The target was a bacterial protein-tyrosine-phosphatase, a type of enzyme that removes phosphate from phosphorylated tyrosine.

Target sequence: MIRVLFICHGSICRSPMAKYVLQDMVEKRGIAQEFYIDCAAMTYEEIGNPVYPPVRQLLNEKGIDCSGYGARHVRRDEYRDFDYIIGMDAENMHDLSHEFGPDPDNKIFRLLDFTDRPRDIDDPWYTRKFDICYNDVLRGCEGLLKHLGY

Its binding site was a largely acidic surface of loops and helices with exposed aromatic side chains. The binder was a 68-residue miniprotein of three helices.

Starting sequence: DERRLRRMLELIRRLILAWRRGDYERHHELRLELRRRYGPFYRRIMDGRSRMHRLFLRYFAEIMREVR

Here is the predicted structure of the unmutated complex.
Amino acid sequence: MIRVLFICHGSICRSPMAKYVLQDMVEKRGIAQEFYIDCAAMTYEEIGNPVYPPVRQLLNEKGIDCSGYGARHVRRDEYRDFDYIIGMDAENMHDLSHEFGPDPDNKIFRLLDFTDRPRDIDDPWYTRKFDICYNDVLRGCEGLLKHLGY
Amino acid sequence: DERRLRRMLELIRRLILAWRRGDYERHHELRLELRRRYGPFYRRIMDGRSRMHRLFLRYFAEIMREVR
């Protein structure tokens, strides 16, 4: 079982997008039983909220259902529950270092670092560029699967 | 200080209530206001393991009980 936790600021755009995109990818490849995939926020203001409507619409257009989702805050004791803890940008990486400390198991990563062009995924809540965010998330999830040997 | 923390948490409460009643335009405005007015302060509270962080969590828990 490979356990993946995606992290972003409010967990209504980038990290649930990554969660549902990766889940769809492993299902279509017939390997879903090898994965546990979740996401969480570094802040509190969106707790309980569903996936942000433009992201939900985009996922629905790709055939991906995200109904039943509610944003949650990350817990410190979850460090041991995941093999990969993956932020989206430098702000997330900063927040993760404060939440989890020195990362003794070396499991904290930035999503696009799994690709040949590492960079941040900007928060589409502010940029309004949801298609760019989706393409970045897809590239990152494909890079992660390749890293894992899939 | 604690007074500023309470003002920030009142803004968070209003943001949560706006979303729950379907007032997404108001939610959007309040979330931008939270970042503009309290962004550095909120970060300092979340980064630390201070009395202010503990107070934030206590007051936030009270808000979540009130808004269900």
């Amino acid at each position: 079982m490979i356990r993946v936790l995606f992290i972003c600021h409010g967990s209504i755009c980038r990290s649930p997008m990554a969660k549902y995109v990766l889940q769809d990818m492993v299902e279509k490849r017939g390997i879903a039983q090898e994965f546990y995939i979740d996401c969480a926020a570094m802040t509190y203001e969106e707790i309980g909220n569903p996936v942000y409507p433009p992201v939900r619409q985009l996922l629905n257009e790709k055939g991906i259902d995200c109904s039943g989702y509610g944003a949650r805050h990350v817990r410190r004791d979850e460090y041991r529950d995941f093999d990969y803890i993956i932020g989206m940008d430098a702000e997330n990486m900063h927040d993760l270092s404060h939440e989890f400390g020195p990362d003794p198991d070396n499991k904290i990563f930035r999503l696009l670092d799994f690709t040949d062009r590492p960079r941040d995924i900007d928060d589409p809540w502010y940029t309004r560029k949801f298609d760019i965010c989706y393409n970045d998330v897809l590239r990152g999830c494909e890079g992660l699967l390749k890293h894992l040997g899939y | 200080d604690e007074r500023r923390l309470r003002r920030m948490l009142e803004l968070i409460r209003r943001l949560i209530l706006a979303w729950r009643r379907g007032d997404y335009e108001r939610h959007h405005e309040l979330r931008l206001e939270l970042r503009r007015r309290y962004g550095p302060f909120y970060r300092r509270i979340m980064d630390g393991r201070s009395r202010m962080h503990r107070l934030f969590l206590r007051y936030f828990a009270e808000i979540m009980r009130e808004v269900r």

At the start, binder helix 1 lay against target E45, N49, P50, Y52 and P53. Helix 2 ran past target W125, Y126, E45 and E46 toward E91, D95 and H98, while helix 3 covered target Y44 and I47. Every structure and binding outcome here came from computation, not experiment. Each step mutated the template, meaning the best design so far, and was judged against it.

Step 1 changed M to I at position 46, in helix 2, and predicted affinity rose. The methionine had rested on target Y44, whereas isoleucine touched both T43 and Y44. A branched hydrophobic side chain probably fitted this loop more closely. Elsewhere, binder R35 gained a hydrogen bond to target Y126, and binder R43 lost its salt bridge to target E91. The mutation entered the template.

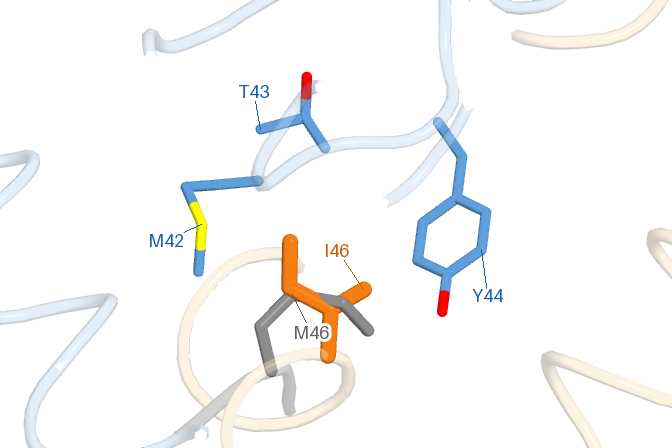
M to I at position 46, with the old side chain in gray, the new one in orange and target M42, T43 and Y44 in blue. In every panel, a dashed line is a polar contact in that particular model; a bond that most other predictions lack is treated as absent in the text.

Step 2 combined R to V at position 31 with R to K at position 43, both in helix 2, and was predicted to be beneficial. Binder R31 had formed salt bridges with target E46 and D123. Valine gave these up, kept the contact with target W125 and added one with E45, while lysine preserved the salt bridge to target D95. The contacts did not readily explain the gain, and neither mutation could be credited alone. Both were kept.

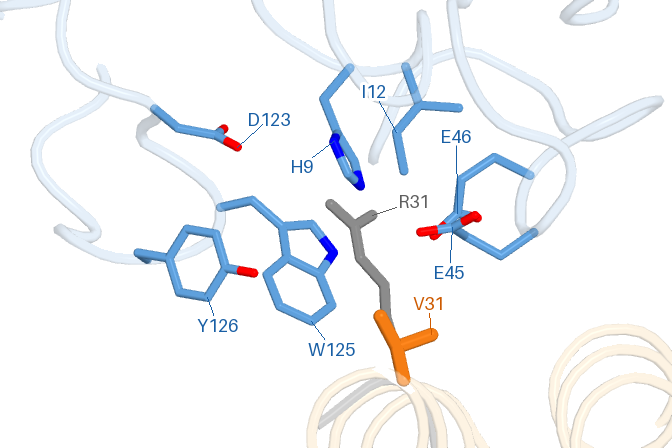
R to V at position 31, near target E45, E46, D123 and W125.

Step 3, R to E at position 3 in helix 1, left predicted affinity about the same. Neither side chain had a lasting contact with the target, which probably explained why reversing the charge mattered so little. The template was unchanged.

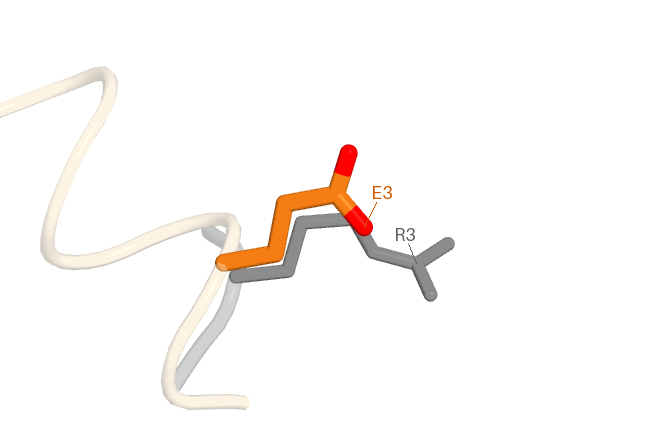
R to E at position 3, with no target residue close enough to be drawn.

In step 4, R to A at position 49 was expected to reduce affinity and was dropped. The arginine, in the loop after helix 2, had lain against target R76 despite their shared positive charge. Alanine removed that repulsion but made no persistent contact, suggesting that the packing had been worth more than the repulsion cost.

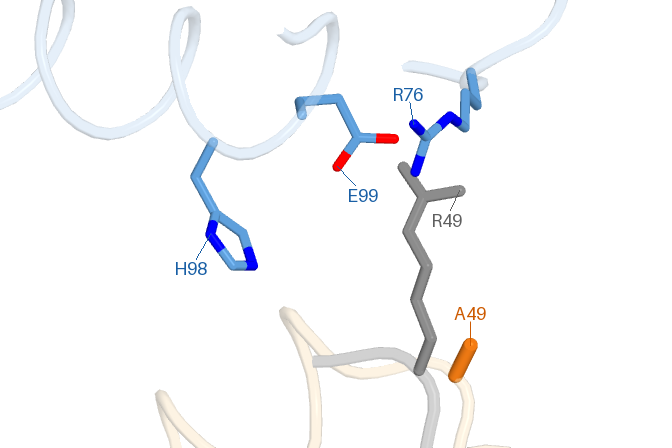
R to A at position 49, near target R76, H98 and E99.

Step 5 changed F to I at position 56, in helix 3, and predicted affinity fell sharply. The phenylalanine had packed against target Y44. With isoleucine the binder could not be placed reliably, so there were no new contacts to interpret, though losing the pairing of two aromatic rings was a plausible cause. The template kept F56.

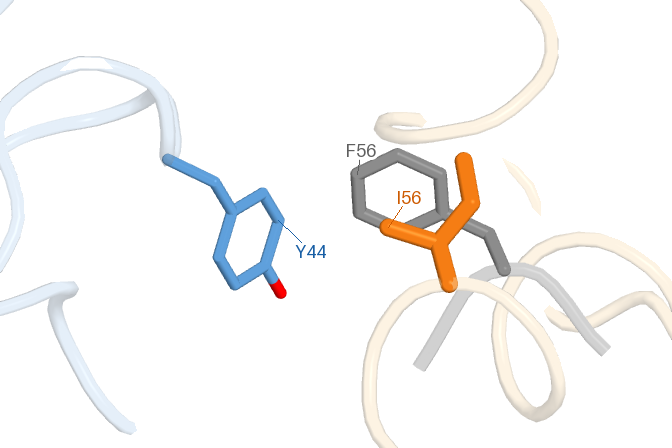
F to I at position 56, beside target Y44.

Step 6, D to F at position 47 in helix 2, was expected to enhance affinity. The aspartate had put a negative charge near target D95. Phenylalanine instead spread across target M42, D95, H98 and E99, and its backbone hydrogen-bonded to target R76. Binder K43 also gained a salt bridge to target E91. Charge relief and broader packing probably both helped, and F47 joined the template.

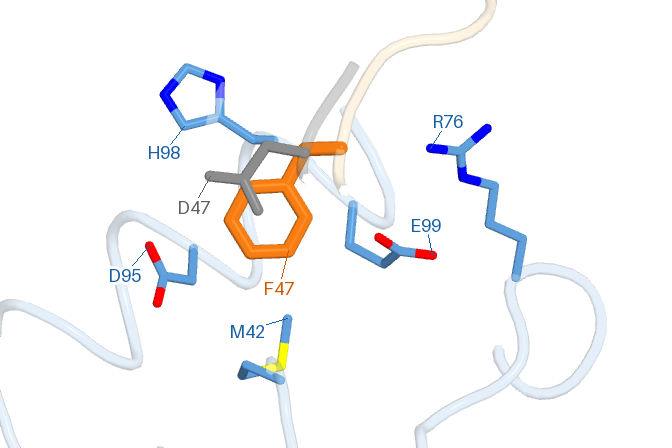
D to F at position 47, among target M42, R76, D95, H98 and E99.

Step 7 paired H to D at position 28 with Y to Q at position 42, both in helix 2, and was predicted to be strongly deleterious. Binder Y42 had packed against target T43 and E45 while hydrogen-bonding to E45 and the Y44 backbone, but glutamine only grazed these residues. Binder D28 still touched target W125, with a hydrogen bond to Y52 replacing the histidine's bond to W125. Losing the tyrosine looked the likelier cause, although neither mutation was tested alone. Both were discarded.

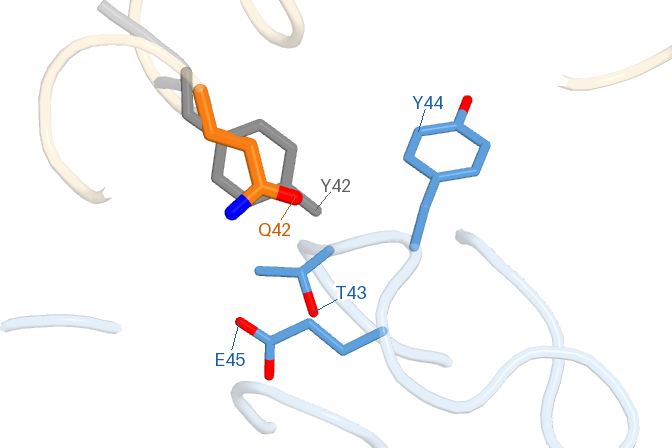
Y to Q at position 42, beside target T43, Y44 and E45.

With step 8, F to K at position 47, predicted affinity fell. Lysine kept the contacts with target R76, D95 and H98, but lost M42 and E99 and formed no salt bridge. Despite its acidic residues, this patch seemed to prefer a broad ring to a flexible, charged chain. F47 stayed in the template.

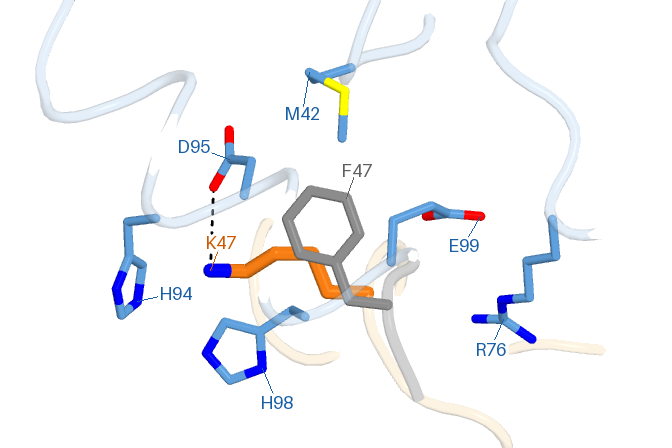
F to K at position 47, among target M42, R76, D95, H98 and E99.

Step 9 made the mutation H to S at position 27, in helix 2, which was expected to reduce affinity. The histidine had hydrogen-bonded to target E46 and leaned on both E46 and W125. Serine, presumably too short to span the gap, held none of these contacts and was not adopted.

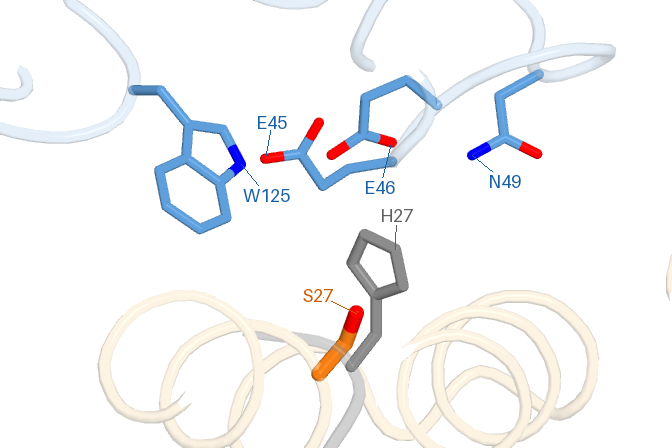
H to S at position 27, near target E45, E46, N49 and W125.

Step 10 brought together W to F at position 19 and V to R at position 31, a pair predicted to be neutral. In helix 1, phenylalanine kept the tryptophan's packing against target N49, P50 and Y52 but lost the hydrogen bond to N49. Arginine traded valine's contact with target E45 for packing on W125 and salt bridges to E46 and D123. The effects may have cancelled, or both may have been small. Neither mutation was kept.

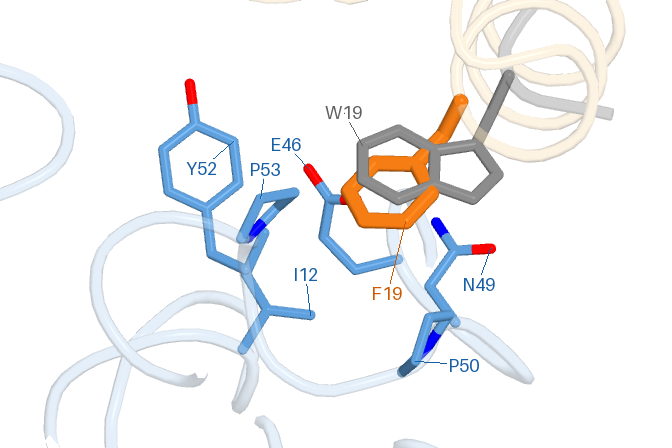
W to F at position 19, near target N49, P50, Y52 and P53.

Step 11, F to L at position 56, was predicted to be deleterious. Leucine still reached target Y44, yet binder R35 lost a salt bridge to target E91, and new contacts from binder E25 and H28 to target R128 did not compensate. Together with the isoleucine result, this suggested that Y44 favored a flat aromatic partner over a merely hydrophobic one. The template stood.

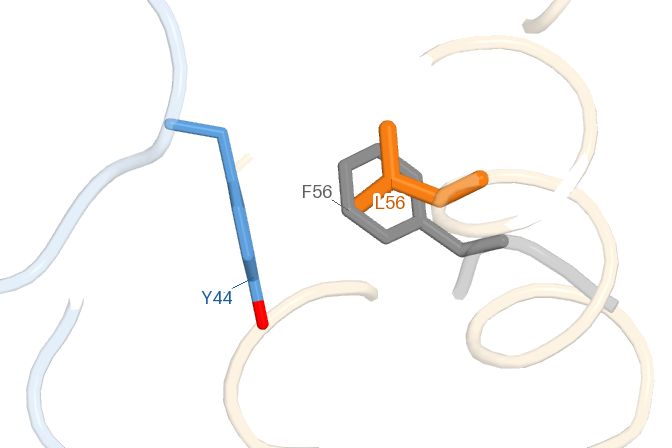
F to L at position 56, beside target Y44.

In step 12, R to Y at position 35 in helix 2 made little difference to predicted affinity. The arginine had a hydrogen bond to target H9 and a salt bridge to E91. Tyrosine lost the bridge but packed against and hydrogen-bonded to both target H9 and E45. The exchange appeared roughly even, and the template retained R35.

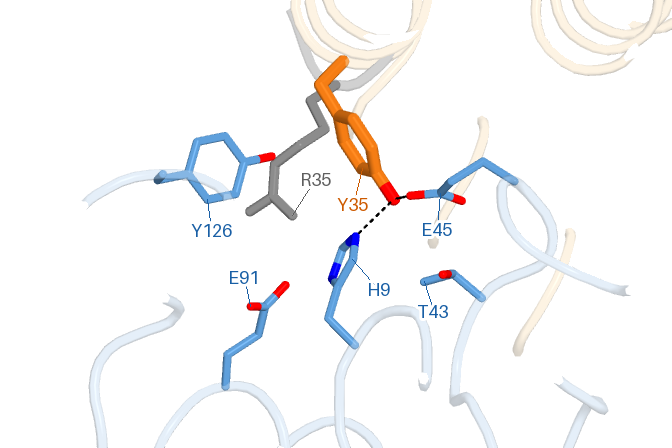
R to Y at position 35, near target H9, E45, E91 and Y126.

Step 13 changed F to L at position 60, in helix 3, and predicted affinity fell. Phenylalanine had spanned target Y44 and I47, whereas leucine reached only Y44. The larger ring was probably needed to cover both, and it remained in the template.

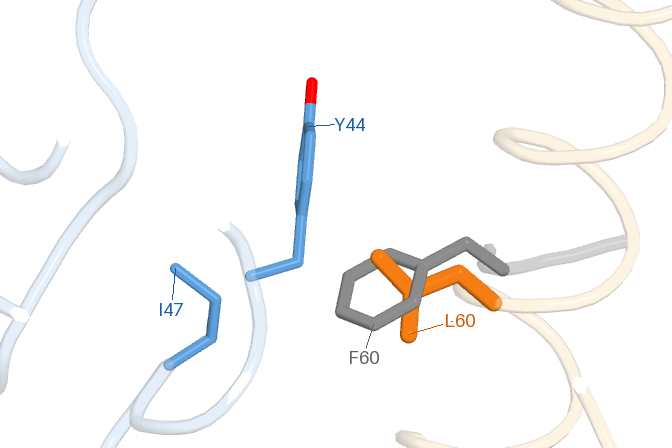
F to L at position 60, beside target Y44 and I47.

Step 14, I to R at position 16 in helix 1, was predicted to be beneficial. Isoleucine had only brushed target E45, but arginine hydrogen-bonded to the target backbone at E45 and I47. Its length and hydrogen-donating tip likely suited the carbonyl oxygens of this acidic loop. Binder H28 also gained hydrogen bonds to target W125 and R128, although binder R35 lost its salt bridge to target E91. The mutation was carried forward.

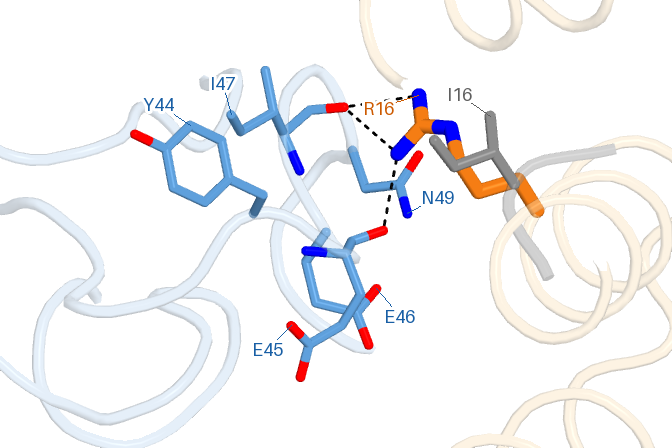
I to R at position 16, near target Y44, E45, E46, I47 and N49.

Step 15 combined V to M at position 31 with F to E at position 56 and was expected to reduce affinity greatly. Methionine kept valine's contact with target W125 and added E45, while glutamate scarcely met target Y44. Replacing the ring with a negative charge beside an acidic loop was the probable cause, in line with the other losses at position 56, but the methionine's share was unknown. Neither entered the template.

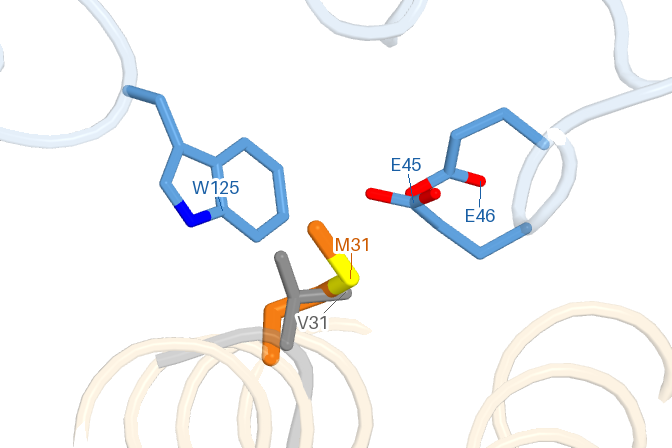
V to M at position 31, near target E45, E46 and W125.

After step 16, W to Q at position 19, predicted affinity held roughly level. Tryptophan had touched target I12, N49, P50, Y52 and P53 and hydrogen-bonded to N49, whereas glutamine only packed against N49. Binder H27 picked up target Y52, but the contacts did not really explain why so much packing was dispensable. The template kept W19.

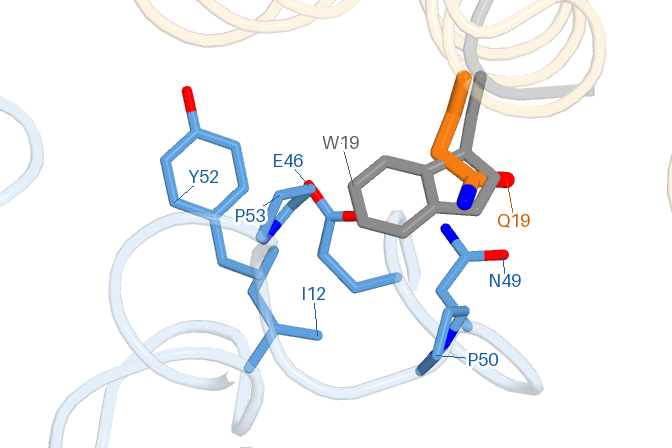
W to Q at position 19, near target I12, N49, P50, Y52 and P53.

Step 17 changed I to E at position 46 and was predicted to be deleterious. Glutamate kept the contact with target T43 and gained hydrogen bonds to target H73 and, through its backbone, R76, but it lost target Y44. The polar gains apparently did not repay the loss of hydrophobic packing, and the mutation was dropped.

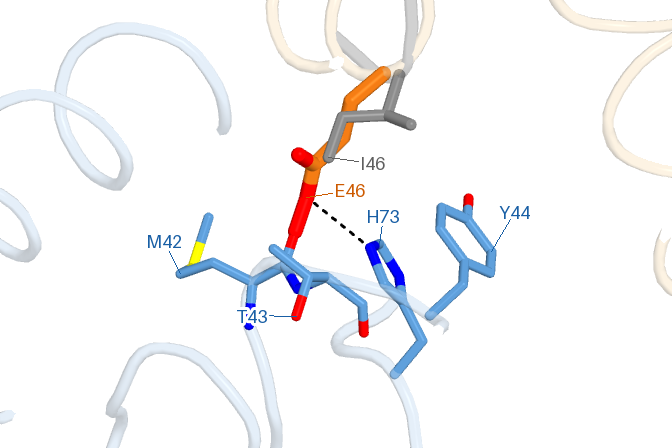
I to E at position 46, near target M42, T43, Y44 and H73.

The best design was the template from step 14, whose predicted affinity was far above that of the start and whose interface was modelled with confidence. It carried I to R at position 16, R to V at position 31, R to K at position 43, M to I at position 46 and D to F at position 47.

Final sequence: DERRLRRMLELIRRLRLAWRRGDYERHHELVLELRRRYGPFYKRIIFGRSRMHRLFLRYFAEIMREVR

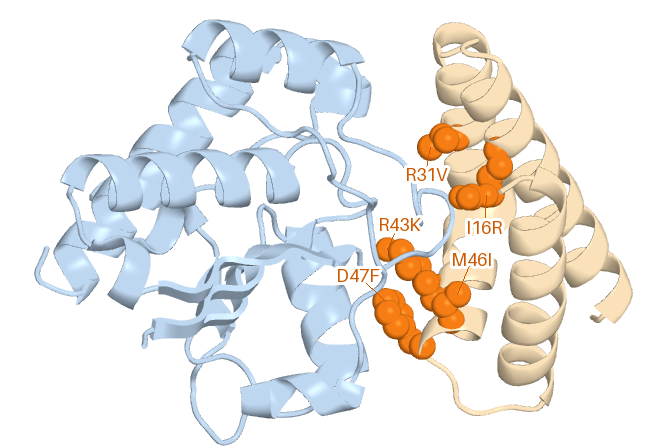
The final complex, with the target in pale blue, the binder in pale orange and the side chains that differ from the start as orange spheres.

Above all, the predictions favored a close hold on the target loop from T43 to I47. That meant aromatic rings at binder positions 56 and 60, a branched hydrophobic residue at 46, an arginine at 16 to reach the loop's backbone, and probably a tyrosine at 42. Around this core they favored phenylalanine at 47 against target M42, D95 and H98, histidine at 27 against target E46 and W125, and arginine at 49 against target R76. Valine at 31 and lysine at 43 were supported only as a pair, while binder positions 3, 19 and 35 tolerated the replacements tried.

The predictions disfavored aliphatic substitutes for the helix 3 rings, short side chains at 27 and 49, acidic residues facing target Y44, and either aspartate or lysine in place of the ring at 47. Acidic as the site was, shape and reach appeared to be better guides to predicted affinity than charge alone.